Researcher: The target is a GntR family transcriptional regulator from Erysipelotrichaceae, and the starting design is a 73-residue minibinder.

Target sequence: MFSIKTQSRIPIFEQLKKQILEYISAGVLHGDDQLPSVRMLASSLGINPNTVAKAYQELEAKHIIYKVQGKGCFICPDHIDVLIREEKLSQFDDCVRDMKRHSIAADELEGRIRRIYREEDQHA

Starting binder: SSSAKFKKLLSMATKLVSRAIENGMSAAQLAEVIYWVLNMLRAFLNGIDDVFFDDDDDYFSDDFDDFDDYDFD

Backbone model:
């Protein structure tokens, strides 16, 4: 993990869940992609396998992944666009909260949003 | 076989890195993906060859520890 959250007591399994959601949001993980086994992921990260198992169990409970008996865990393809949208908006909210703590006025944020939306889309 | 398992791991690794590049991830995000992939390859070379499915399902015991404390230098 490259996260430097020394002031946070966020459980490692929560950090792992968030990282998987970020990879889905970034388009690195797609629907029906297979995730590494609990043992493989735990070894690769140097963490307790039970921590990975808990993260997978909670992702399954939220229908973000699904398990196929004898095969492993897969990214659930349903509602991927909804998950991406929700994650992007959550990241935006966190940024706004941080800017609010630093006394950046809402009017300035609104102005920046309007300016960015006025810019022509440069993507192919 | 071990060769088939390695090929599956390589296929996954190639896919993850390729998508990170295609989606224009920042240098920091791409490095994180590459680091993750390299550590999975290291784990395979160290004998973890059940890449996608665990033969042992005792990992879900109540003996959970979410205080994996790594020393910060």
């Amino acid at each position: 993990m490259f996260s430097i959250k020394t002031q946070s007591r966020i459980p490692i399994f929560e950090q792992l869940k968030k990282q998987i959601l970020e990879y889905i949001s970034a388009g690195v993980l797609h629907g029906d992609d297979q995730l590494p086994s609990v043992r493989m992921l735990a070894s690769s990260l140097g963490i307790n396998p039970n921590t990975v198992a808990k993260a997978y169990q909670e992702l399954e409970a939220k229908h973000i992944i699904y398990k196929v008996q004898g095969k492993g865990c897969f990214i659930c393809p349903d509602h991927i666009d909804v998950l991406i949208r929700e994650e992007k908006l959550s990241q935006f909210d966190d940024c706004v909260r941080d800017m609010k703590r630093h006394s950046i006025a809402a009017d300035e944020l609104e102005g920046r949003i309007r300016r960015i939306y006025r810019e022509e889309d440069q993507h192919a | 076989s071990s060769s088939a398992k390695f090929k599956k791991l390589l296929s996954m690794a190639t896919k993850l890195v390729s998508r990170a590049i295609e989606n224009g991830m920042s240098a920091a995000q791409l490095a994180e993906v590459i680091y993750w992939v390299l550590n999975m390859l290291r784990a395979f070379l160290n004998g973890i060859d059940d890449v996608f499915f665990d033969d042992d399902d005792d990992y879900f015991s109540d003996d959970f520890d979410d205080f994996d404390d790594y020393d910060f230098d």

How does the binder sit?

Modeller: Its first helix lies against target G27, V28 and H30, and its second covers target Y23, P36, M40 and S44. The following loop runs along target Q34 to M40, pairing backbones at S37. All structures and outcomes here come from computation, not from an assay.

Researcher: With A43→N, does the binder become less sticky toward the target?

Modeller: Yes, it is predicted to be less sticky. In the second helix, both alanine and asparagine touch target M40, S43 and S44, but the pose shifts. A larger, polar amide may fit poorly in this close approach. The starting design remains the parent sequence.

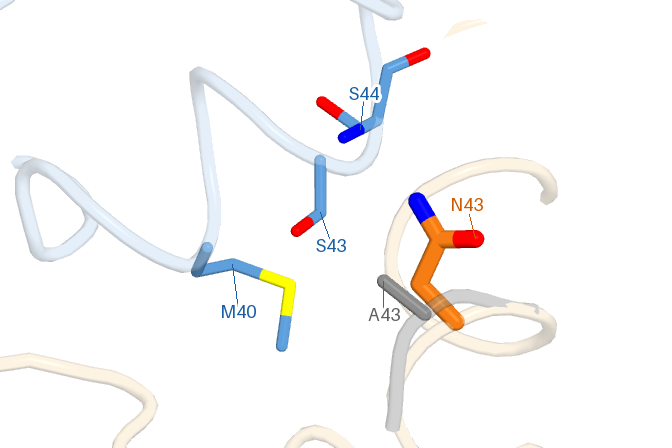
Binder A43→N beside target M40, S43 and S44, with the old side chain gray, the new one orange and target residues blue. Here and below, any dashes link polar atoms that lie close in one sampled model; some don't hold up in repeat predictions, and the text doesn't count them.

Researcher: What happens to binding when the binder carries W36→L?

Modeller: Predicted binding improves. Tryptophan rests against target Y23 and L41, whereas leucine meets target F2. Binder N39 and M40 gain hydrogen bonds with target S44, while binder A43 leaves target S43. The smaller hydrophobic side chain may let the second helix settle better. This mutant becomes the parent sequence.

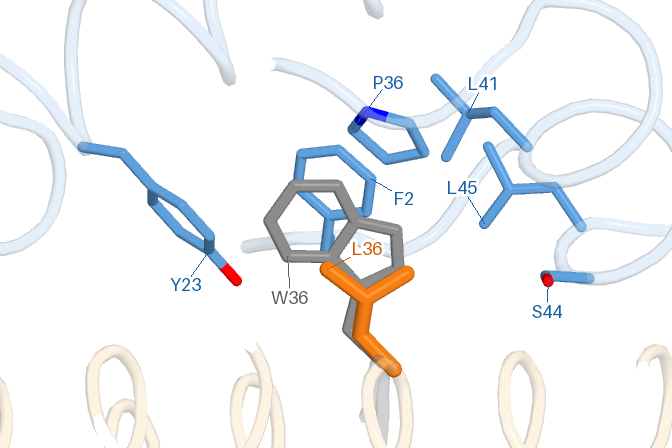
Binder W36→L with target F2, Y23, L41 and S44.

Researcher: If we make A20→R, E32→I, V51→L and F53→M, do we lose affinity?

Modeller: Yes, predicted affinity falls sharply. In the parent sequence, A20 grazes target V28, E32 touches target M1, V51 hydrogen-bonds to target S37, and F53 lies on target G70 and K71. The mutant cannot be placed reliably, so the cause is unclear, and none of these mutations is kept.

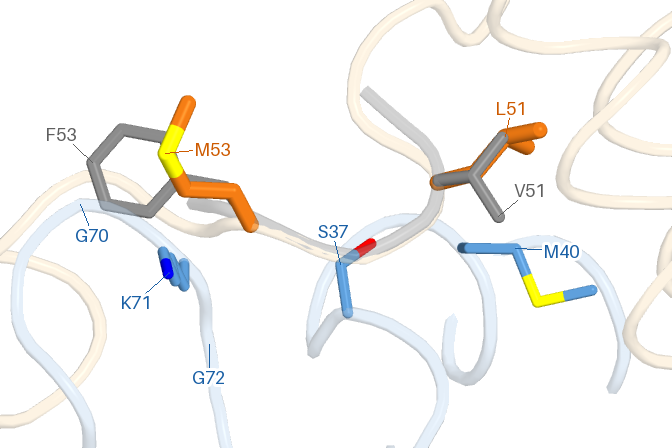
Binder F53→M and V51→L near target S37, M40, G70 and K71.

Researcher: Up, down, or flat: binding after I48→V?

Modeller: Flat, by prediction. Valine is one carbon smaller but still reaches target R39 and M40 from the loop, which seems sufficient even though binder V51 loses touch with target M40. The parent sequence stays.

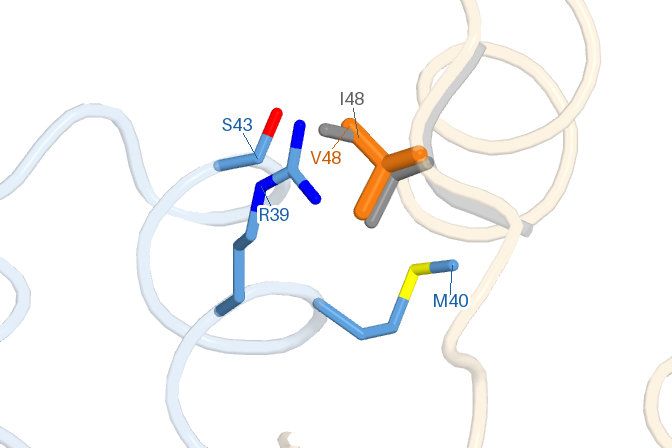
Binder I48→V beside target R39, M40 and S43.

Researcher: Does F64→Y make the binder less sticky?

Modeller: No, it is modelled as about equally sticky. Either ring in this third-helix position rests on target N50, and the added hydroxyl finds no hydrogen bond. The mutation is not adopted here.

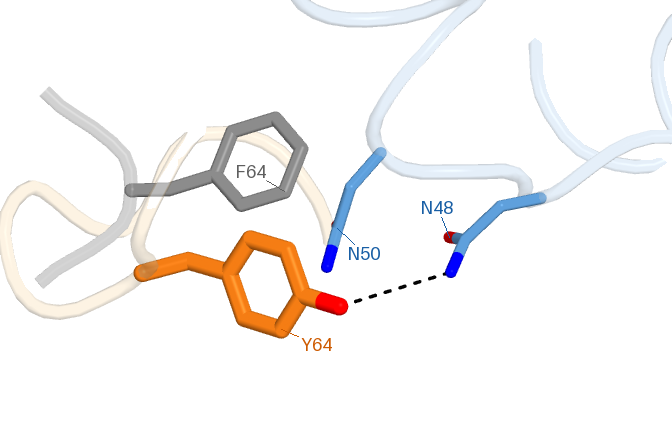
Binder F64→Y near target N48 and N50, with the old binder laid onto the new pose.

Researcher: What happens to binding with N23→L, F44→Y, D54→E and F67→W?

Modeller: It is predicted to deteriorate. Leucine at binder 23 adds contact with target V28 but cannot make asparagine's hydrogen bond to the target G27 backbone. The longer acid at binder 54 keeps its bond to the target V38 backbone and loses that to R39. Binder 44 still only brushes target M40, and binder 67 has no lasting contact either way. The lost bonds are plausible causes, though neither is isolated. The set is dropped.

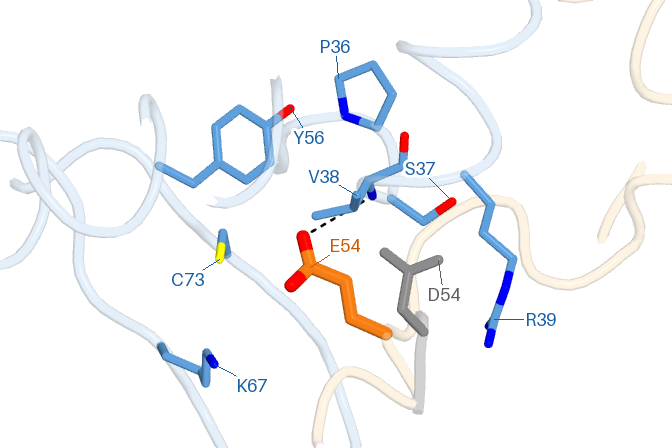
Binder D54→E beside target S37, V38 and R39.

Researcher: If we make F64→Q, do we lose affinity?

Modeller: No, computed affinity is roughly kept. Glutamine gives up the ring's contact with target N50, suggesting that this contact contributes little. The parent sequence is unchanged.

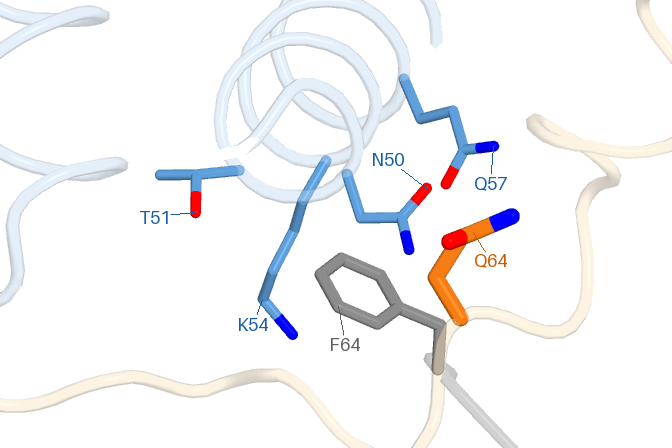
Binder F64→Q with target N50, T51, K54 and Q57.

Researcher: Is binding up, down, or flat after F53→S?

Modeller: Flat in the prediction. Phenylalanine covers target G70 and K71, while the small, polar serine touches only K71. This loop position apparently does not need a ring, but the swap is not carried forward.

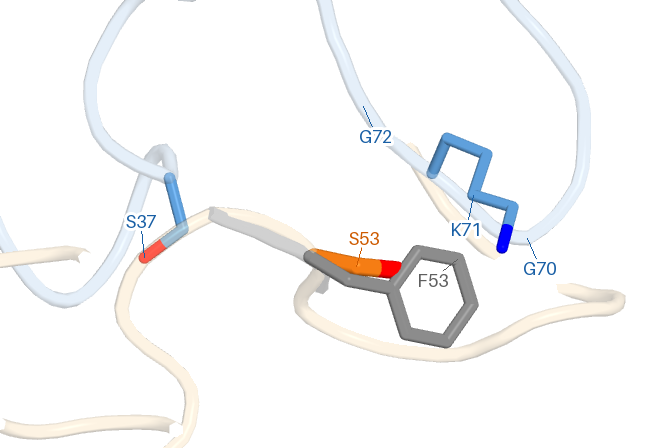
Binder F53→S near target G70, K71 and G72.

Researcher: With V33→I, is the binder less sticky?

Modeller: No, it is expected to be about as sticky. Isoleucine keeps the contact with target Y23 and extends to V28, but binder E32 and F60 come away from target M1 and A53, respectively. These changes may offset each other, and the parent sequence stands.

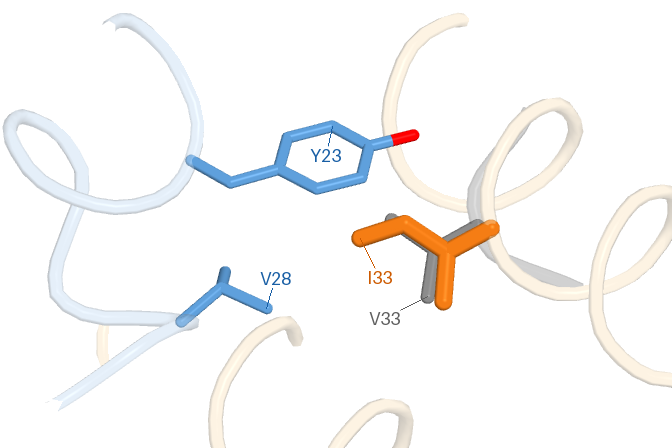
Binder V33→I beside target Y23 and V28.

Researcher: How does binding respond to M12→F, I48→V, F53→V and F64→Y together?

Modeller: Modelled binding improves. Binder F12 still meets target P36, binder V48 target R39 and M40, and binder V53 target G70 and K71. Binder Y64 now reaches target K54 as well as N50. Elsewhere, binder N23 picks up target A26 and binder F52 target P36, while binder E32 leaves target M1.

I48→V and F64→Y each change little alone, so the gain could come from the other mutations or from the combination. All four enter the parent sequence, joining W36→L.

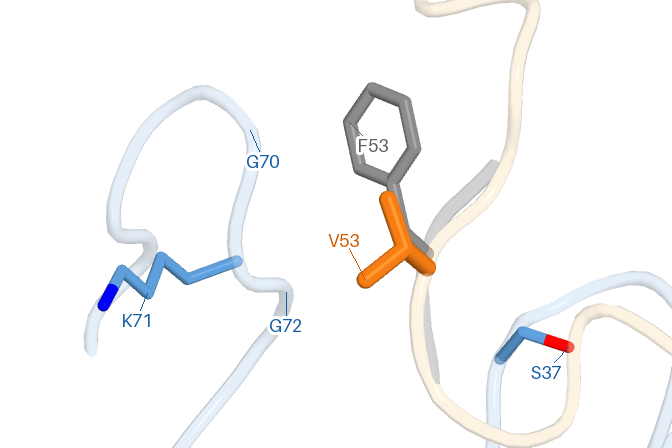
Binder F53→V near target S37, G70 and K71.

Researcher: Do R19→K, M40→F, Y64→V and Y70→L cost us affinity?

Modeller: Yes, predicted affinity falls. Binder R19 hydrogen-bonds to target H30 and the V28 backbone, and forms a salt bridge with target D33. Lysine stays alongside but makes none of these bonds, perhaps because it lacks arginine's broad, branched tip.

Binder F40 spreads onto target L41 and S44 but loses the backbone hydrogen bond to S44. Binder V64 lets go of target N50 and K54, and binder 70 remains without a stable partner. Binder L16 and V33 also lose packing, although E32 and N39 gain hydrogen bonds. No single mutation can be blamed, and none is kept.

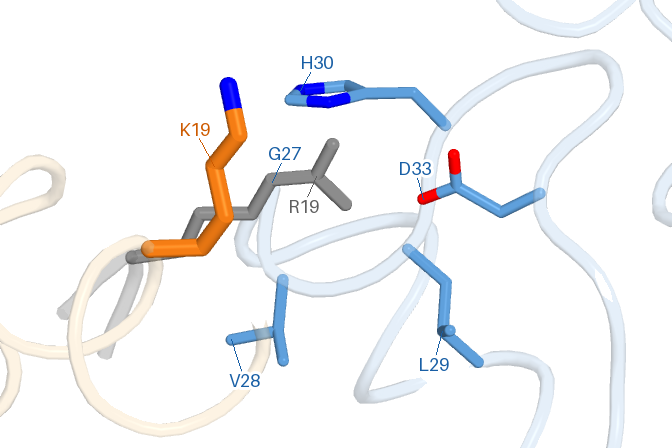
Binder R19→K beside target V28, H30 and D33.

Researcher: Up, down, or flat: binding after R19→F?

Modeller: Far down, by prediction, with no trustworthy pose for the mutant. An uncharged phenyl ring cannot reproduce arginine's polar bonds to target V28, H30 and D33. As this is the only mutation, it suggests that these bonds anchor the first helix. Binder R19 stays.

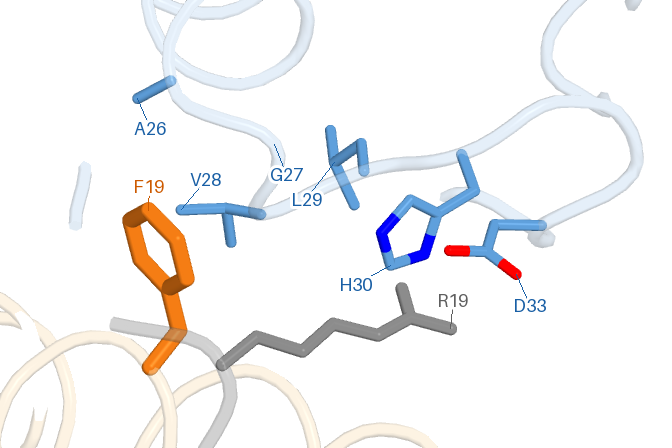
Binder R19→F with target G27, V28, H30 and D33.

Researcher: With Y35→H, D50→E, V51→F and D54→N, does the binder become less sticky?

Modeller: Yes, it is computed to be less sticky. Binder H35 loses tyrosine's contact with target F2, while binder E50 keeps its backbone bond to target S37. Binder F51 still pairs backbones with target S37 but loses its other hydrogen bond there. Binder N54 bonds to the backbone of target V38 but no longer to that of R39. Binder V33 and F52 also lose contacts. A looser grip by the loop may explain the result, though the mutations are not separated. The parent sequence stays.

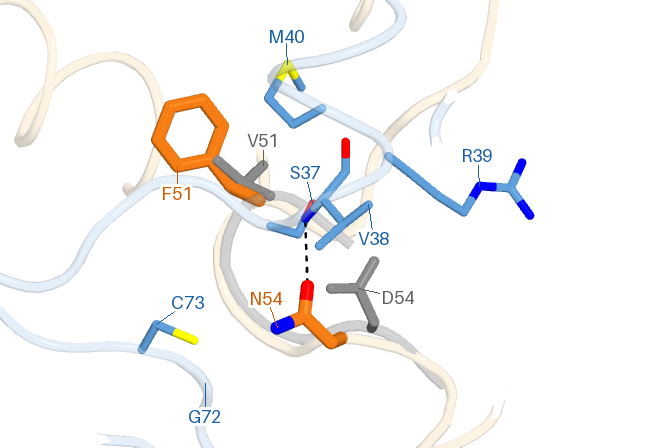
Binder D54→N and V51→F along target S37, V38, R39 and M40.

Researcher: What happens to binding when the binder carries A28→E?

Modeller: It is predicted to stay level. Neither residue holds a contact with the target, so the new charge probably faces solvent. Binder N23 slips off target A26 at no evident cost. The mutation is not kept.

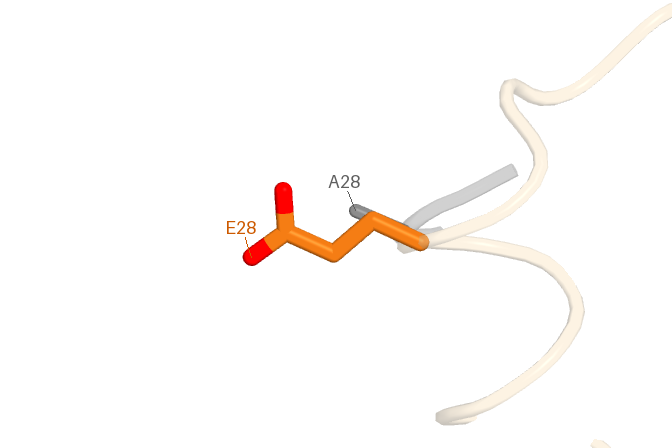
Binder A28→E, with no target residue close enough to draw.

Researcher: If we make Y35→V, do we lose affinity?

Modeller: No, modelled affinity holds about steady. The short valine loses the ring's contact with target F2, which therefore seems dispensable. The parent sequence is unchanged.

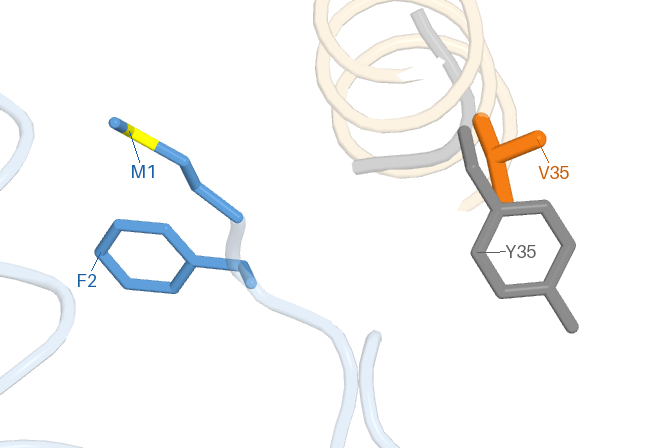
Binder Y35→V near target M1 and F2.

Researcher: Is binding up, down, or flat after V33→L, M40→R, F52→N and F60→Y?

Modeller: Steeply down in the prediction. Beforehand, binder V33 touches target Y23, binder M40 lies on target P36 and M40, binder F52 covers target Q34 to P36, and binder F60 skims target A53 and Q57. Charged or polar groups may suit the nonpolar surface around target P36 poorly, but without a reliable pose or separate mutants, that is conjecture. The set is discarded.

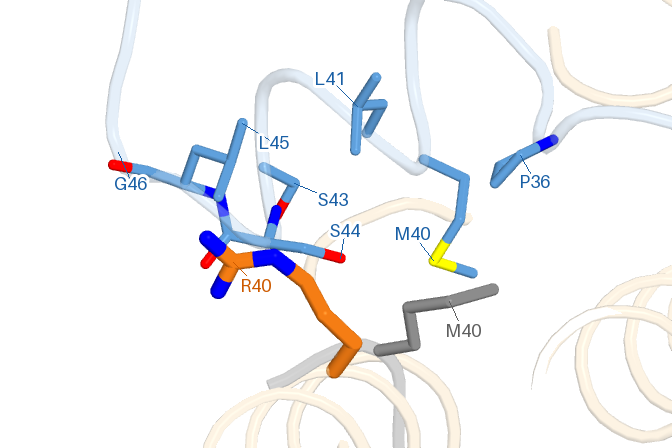
Binder M40→R near target P36, M40, L41 and S44, with the mutant laid onto the earlier design's pose.

Researcher: Does Y64→Q leave the binder less sticky?

Modeller: No, predicted stickiness is about equal. The contacts with target N50 and K54 disappear, again suggesting that a ring here is optional. The parent sequence keeps Y64.

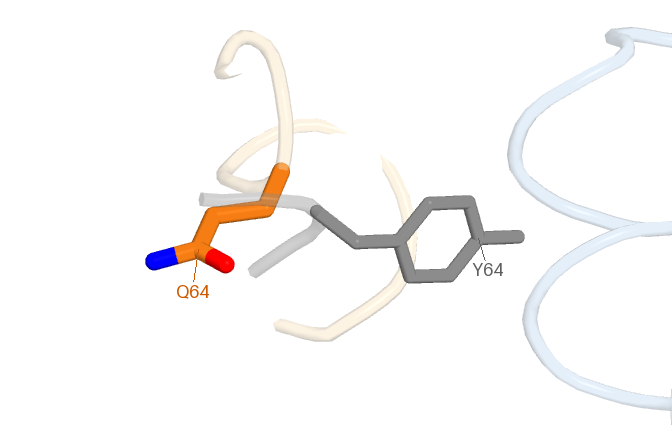
Binder Y64→Q, with the old binder laid onto the new pose and no target residue close enough to draw.

Researcher: What happens to binding with L16→E, R19→K, A43→I and Y64→E?

Modeller: It is predicted to deteriorate greatly, and no dependable pose emerges. An acid replaces the leucine against hydrophobic target V28, and lysine replaces the arginine bonded to target V28, H30 and D33. Isoleucine adds bulk beside target M40 and S43, and another acid replaces the ring on target N50 and K54. The first three look more suspect, given the tolerance at binder 64, but their shares are unknown. The parent sequence stands.

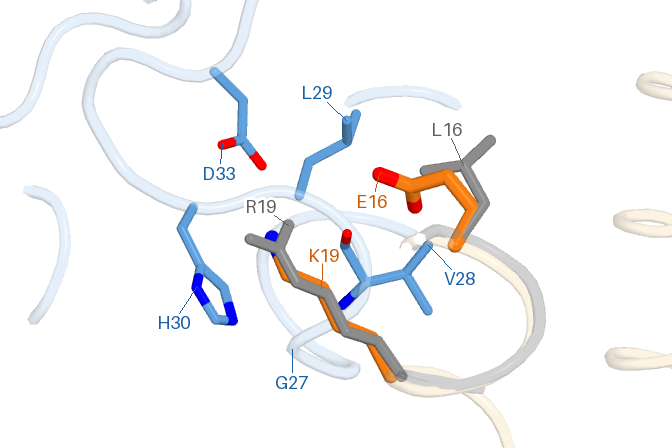
Binder R19→K and L16→E near target V28, H30 and D33, with the mutant laid onto the earlier design's pose.

Researcher: Which design comes out best overall?

Modeller: The one carrying M12→F, W36→L, I48→V, F53→V and F64→Y. It is predicted to bind better than the start, with a confidently modelled interface.

Final binder: SSSAKFKKLLSFATKLVSRAIENGMSAAQLAEVIYLVLNMLRAFLNGVDDVFVDDDDDYFSDDYDDFDDYDFD

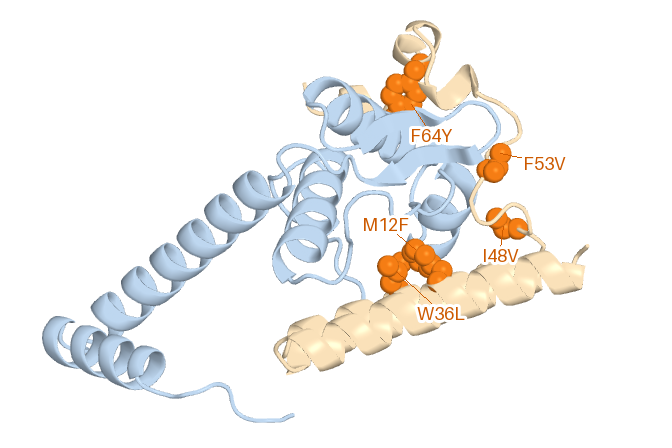
The whole final complex, with the target pale blue, the binder pale orange and side chains that differ from the start as orange spheres.

Researcher: So what does this target want from a binder?

Modeller: The predictions favor arginine at binder 19, bonded to target V28, H30 and D33. In the second helix, they favor leucine over tryptophan at 36 and a small alanine over asparagine at 43. Single mutations support each of these.

Less directly, they favor hydrophobic binder residues at 16 and 33 against target V28 and Y23, and at 12, 40 and 52 around target P36. They also favor binder N23 bonded to the target G27 backbone, binder V51 paired with target S37, and binder D54 holding the backbone of target V38 and R39.

Binder positions 28, 35, 48, 53 and 64 tolerate the single mutations tried. Avoid replacing binder R19 and, more tentatively, putting charge on the hydrophobic contacts or changing the length or charge of binder D54.